# Mutating a minibinder against a bacterial pyrophosphokinase

A proline in a surface loop, followed by isoleucine and threonine, marks this site on the 2-amino-4-hydroxy-6-hydroxymethyldihydropteridine pyrophosphokinase from Acidobacteriota. The binder is a 70-residue minibinder that meets the site with two helices. All structures and binding outcomes here are computed predictions, not measurements.

Target sequence: MRLSRVAIALGSNLGDRRAHLEYARARLPEHLSHLTASSVHETKAVGDEPQPDFLNSAVVGVTALGPRELLGFLLQVEQERGRSRPDKTTPQAMAGAAPHSYAPRTLDLDLILFGSYIVEEPGLHVPHARFRERLFVLDPLSEIASDWLDPITGMTVAELRARLHAHGKARGQIRSAF

Starting binder: GKLSPAEQARYDALKAQRAAVQKEYREADDLIPPDERDNPDDPYRQRVAELHKEIYALHKQIAPLEDKMQ

The binder's first helix lies along the target loop from Pro151 to Met155 and reaches Arg163. Its second helix covers the target's Tyr117, Ile118 and Glu120.

## The acidic end of the first helix

D29N comes out ahead in the prediction and becomes the best design so far. The binder's Asp29 packs against the target's Arg163 and forms a salt bridge with it, whereas neutral Asn29 has no lasting contact. Elsewhere, the binder's Asp38 no longer sits close to the target's Glu133. Relief of that like-charge pairing may offset the lost bridge.

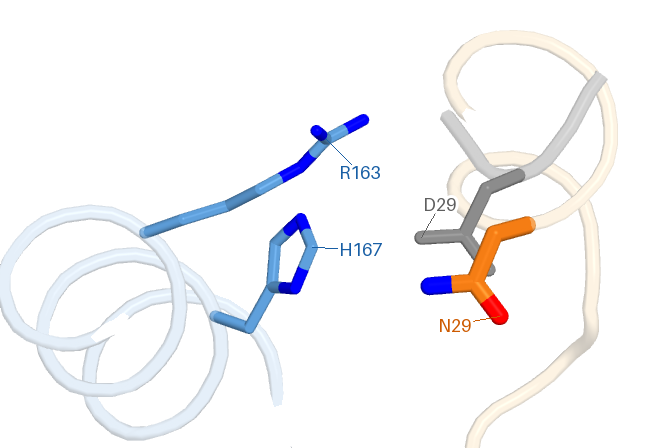
D29N near the target's Arg163 and His167, with the old side chain in gray, the new one in orange and target residues in blue. Here and below, any dashes link polar atoms that lie close in one sampled model; the text counts only contacts that most of the models share.

## The connecting loop and the second helix

P34D+H52Y also moves ahead, and both mutations are kept. In the binder's loop, Pro34 rests on the target's Arg171, while Asp34 only grazes His167. On the second helix, Tyr52 repeats what histidine does, hydrogen bonding to the target's Glu120 and packing against it and Ile152. The binder's Asp30 loses a hydrogen bond to His167. The larger ring may suit this partly hydrophobic patch, but neither mutation can be credited alone.

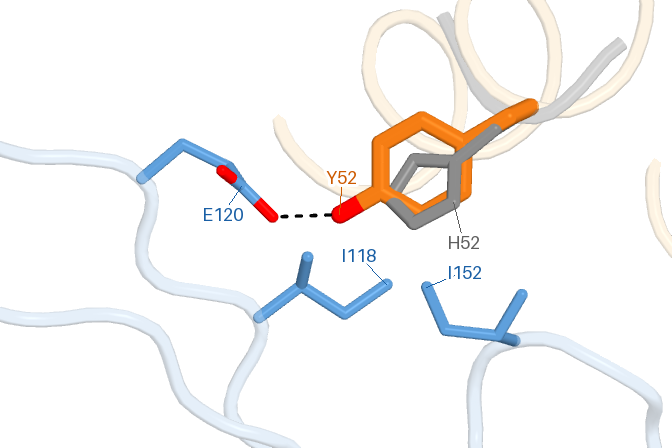
H52Y with the target's Ile118, Glu120 and Ile152.

## Facing the target's backbone

Q22L+H59L falls far behind, with no reliable binding pose predicted. On the first helix, Gln22 hydrogen bonds to the backbone of the target's Pro151 and packs on Thr153. On the second, His59 hydrogen bonds to the backbone of the target's Ile118 and packs on that residue and Tyr117. A leucine side chain can make neither bond, though either mutation could be responsible.

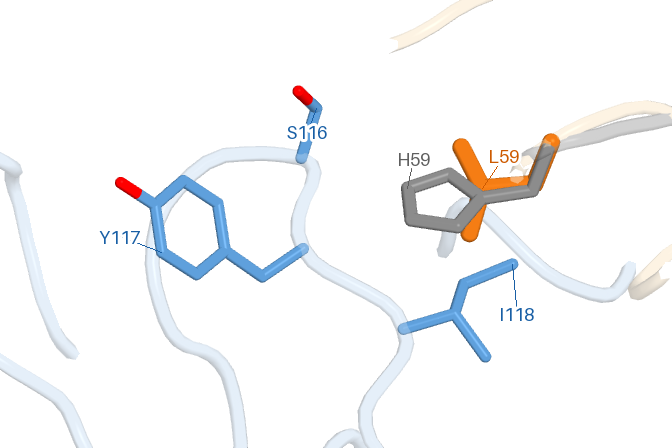
H59L, laid onto the earlier design's pose, with the target's Ser116, Tyr117 and Ile118.

Q22F alone comes out far behind, and the model cannot place the binder with confidence. This isolates position 22. Phenylalanine is bulkier than glutamine and has no donor for the carbonyl of the target's Pro151, so crowding, the missing hydrogen bond or both may be the cause.

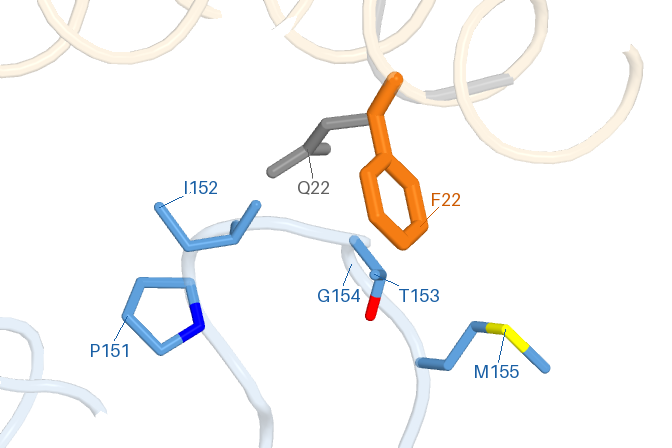
Q22F, laid onto the earlier design's pose, beside the target loop from Pro151 to Met155.

With Q22A+D34I, the prediction again drops far behind and gives no dependable pose. Asp34 only brushes the target's His167, so it has little contact to lose. Alanine is too small to crowd the loop, which suggests that losing glutamine's bond and packing matters in itself, although Ile34 may contribute.

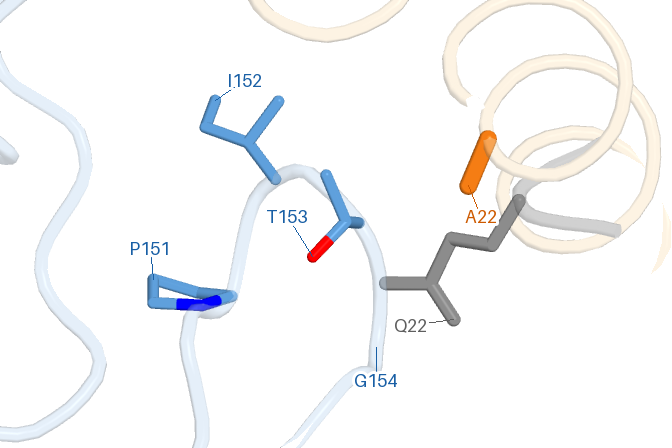
Q22A beside the target's Pro151, Ile152, Thr153 and Gly154.

## Along the two helices

R18M comes out far ahead in the prediction and is carried forward. Neither arginine nor methionine at this first-helix position keeps a contact with the target. A hydrogen bond appears some way off, between the binder's Asp67 and the target's Tyr117. Methionine may alter how the helices settle, but the contacts do not explain so large a gain.

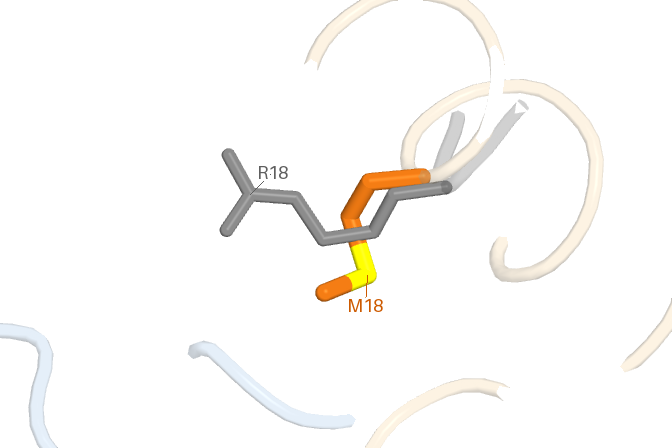
R18M, with no target residue close enough to be drawn.

H59Q finishes behind the best design so far. Gln59 hydrogen bonds to the side chain and backbone of the target's Ser116 and packs on Ser116 and Ile118. It gives up histidine's bond to the Ile118 backbone and its packing on Tyr117, and the binder's Gln70 loses a hydrogen bond to the target's Arg2. The new bonds apparently do not make up for a flat ring that packs and bonds in the same place.

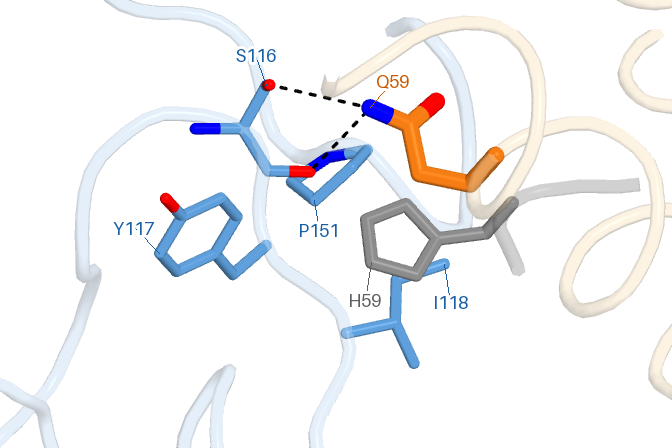
H59Q among the target's Ser116, Tyr117, Ile118 and Pro151.

For Q61E the prediction is about level, so Gln61 stays. Neither side chain at this second-helix position holds a contact with the target, and the added charge seems to go unnoticed.

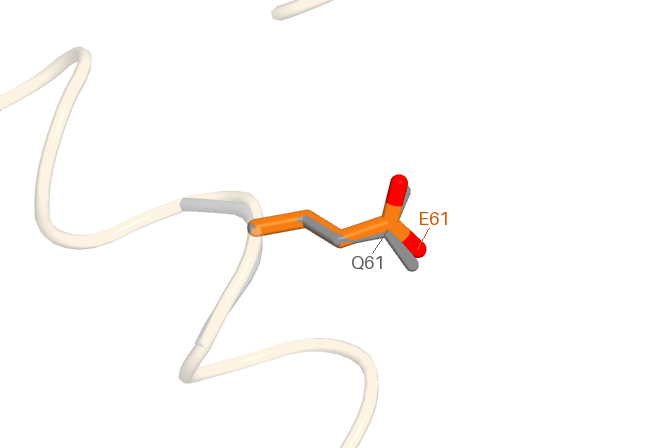
Q61E, with no target residue within drawing range.

## Around the target's Arg163

N29D+R45Y pulls ahead and becomes the best design so far. Asp29 restores the salt bridge to the target's Arg163, and the binder's Arg26 is no longer in a like-charge pairing with that residue. Position 45, on the second helix, makes no lasting contact as arginine or tyrosine. The bridge is a tempting explanation, but removing it from the starting design also came out ahead. Its value may depend on the surrounding sequence, or Tyr45 may be helping indirectly.

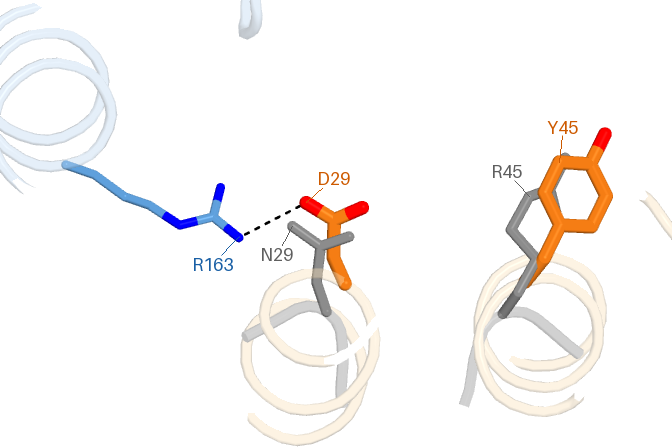
N29D+R45Y, shown with the target's Arg163.

D30Y+H59L lands far behind, without a trustworthy pose. The binder's Asp30 forms a salt bridge with the target's Arg163 and, in this background, a hydrogen bond with His167. Tyrosine removes that charge, while Leu59 cannot bond to the Ile118 backbone. Polar contacts on both helices are given up together, so their shares of the loss are unknown.

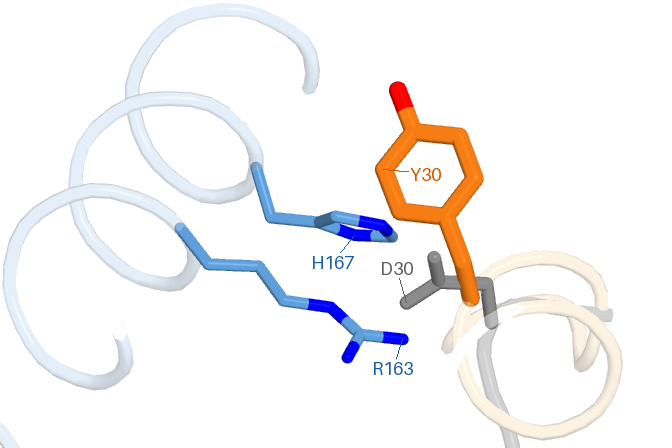
D30Y beside the target's Arg163 and His167.

## The target's proline loop

Q22W+H59I is far behind as well, and its placement is uncertain. Tryptophan has a hydrogen bond donor, but on a large, rigid ring that probably cannot reach the target's Pro151 as glutamine does. Isoleucine lacks both the ring and the polar atoms that His59 presents to Tyr117 and Ile118.

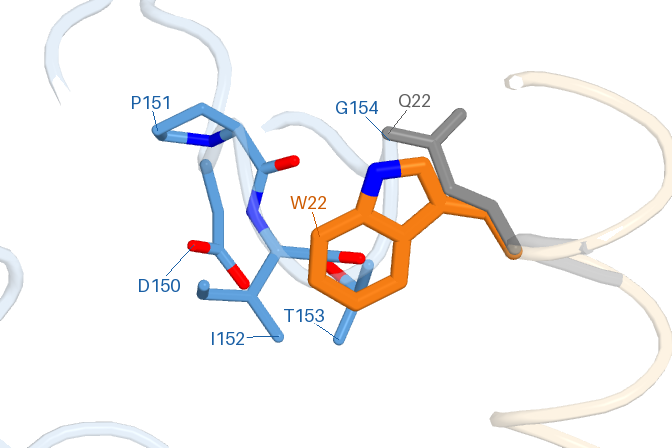
Q22W, laid onto the earlier design's pose, beside the target loop from Asp150 to Gly154.

The prediction puts Q22V+I32M far behind, again with no convincing pose. Ile32, in the binder's loop, makes only glancing contact with the target's Arg171. Valine is short, branched and unable to bond to Pro151 through its side chain. Given the other mutants at position 22, it is the likelier cause, though Met32 is not tested alone.

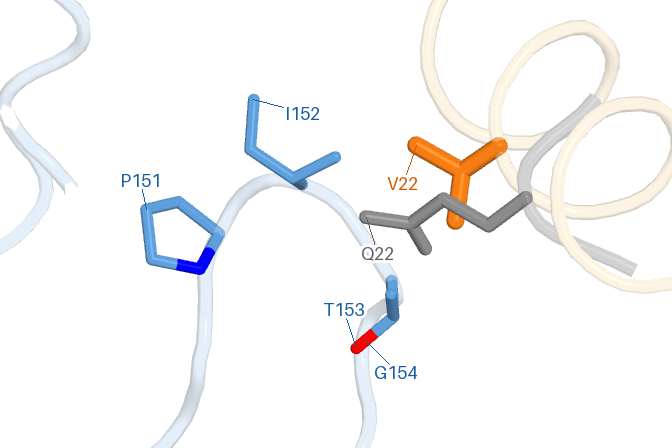
Q22V next to the target's Pro151, Ile152, Thr153 and Gly154.

## The edges of the interface

R37E leaves the prediction essentially unchanged and is not kept. Arg37, in the binder's loop, only skims the target's Glu133, and Glu37 has no persistent partner. The binder's Asp34 also stops packing on the target's Arg171. Tolerance of a charge reversal suggests that this position contributes little.

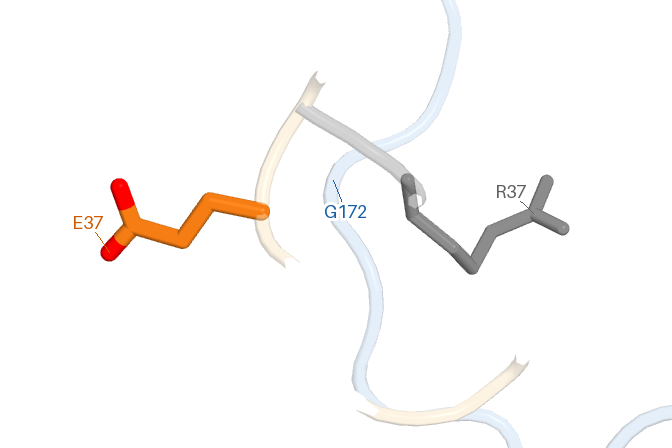
R37E near the target's Gly172, with the old binder laid onto the new pose.

Q70M comes out about even, and glutamine is retained. At the binder's C-terminus, Gln70 hydrogen bonds to the target's Arg2, whereas Met70 just brushes Leu3. An exposed bond between flexible chain ends is probably worth little.

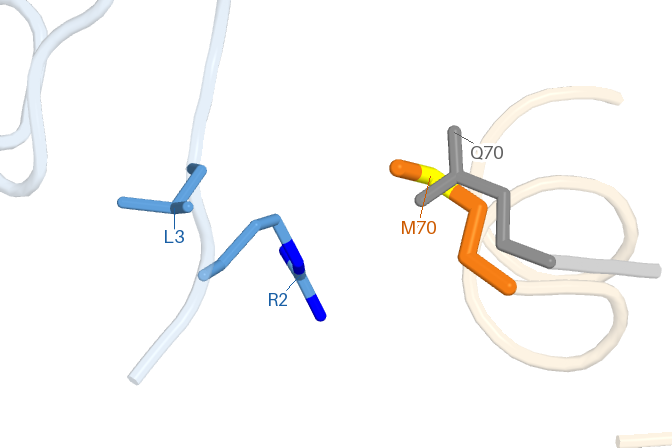
Q70M with the target's Arg2 and Leu3.

D34G makes no clear difference to the prediction, so Asp34 remains. In this background, aspartate packs on the target's Arg171 and forms a salt bridge with it. Glycine loses both and scarcely reaches Gln173, while the binder's Gln70 gains packing on Arg2. This outlying salt bridge appears dispensable.

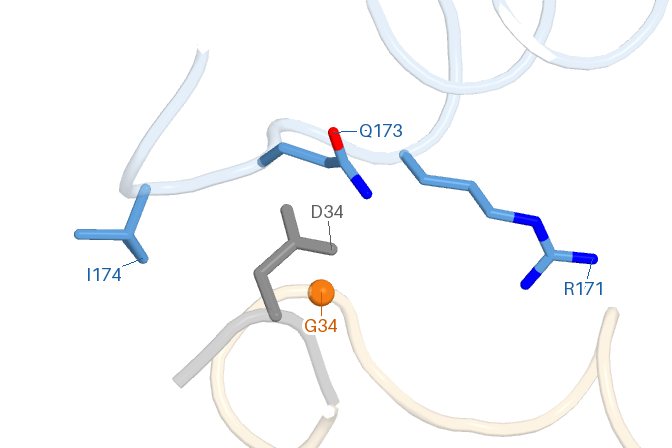
D34G near the target's Arg171, Gln173 and Ile174.

## What the target wants from a binder

The best design overall is the N29D+R45Y mutant, which differs from the start by R18M+P34D+R45Y+H52Y. It comes out far ahead of the starting binder in the prediction, with a confidently modelled interface.

Final binder: GKLSPAEQARYDALKAQMAAVQKEYREADDLIPDDERDNPDDPYYQRVAELYKEIYALHKQIAPLEDKMQ

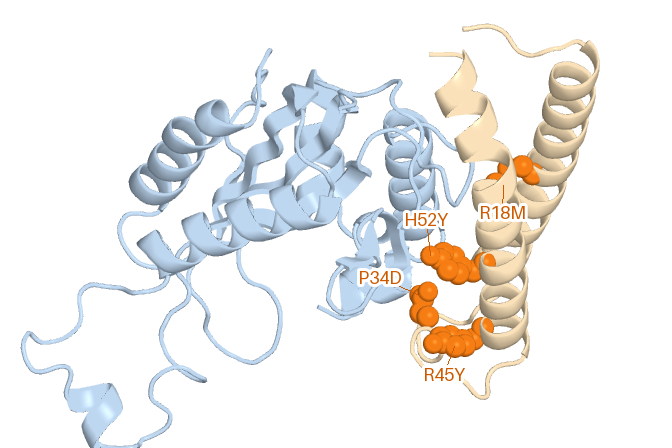
The whole final complex, with the target in pale blue, the binder in pale orange and side chains that differ from the start as orange spheres.

The predictions favor polar side chains that reach the target's exposed backbone: glutamine at binder position 22 for Pro151, and histidine at 59 for Ile118. Around them, the binder's Tyr25, Tyr52, Ile55 and Tyr56 cover the target's Ile118, Ile152 and Thr153 between them, with Tyr52 also bonding to Glu120. The binder's Arg26 bonds to the backbone of Thr153. Of these supporting positions, only 52 is varied.

Opposite the target's Arg163, the favored design carries aspartates at 29 and 30, although the evidence at 29 is mixed and 30 is never changed alone. Methionine is favored over arginine at 18 despite making no steady contact, while binder positions 34, 37, 61 and 70 tolerate the single mutations tried.

The predictions argue against hydrophobic replacements for Gln22, small or large, against trading His59 for glutamine and, less certainly, against aliphatic residues at 59. Like charges facing each other across the interface also seem best avoided.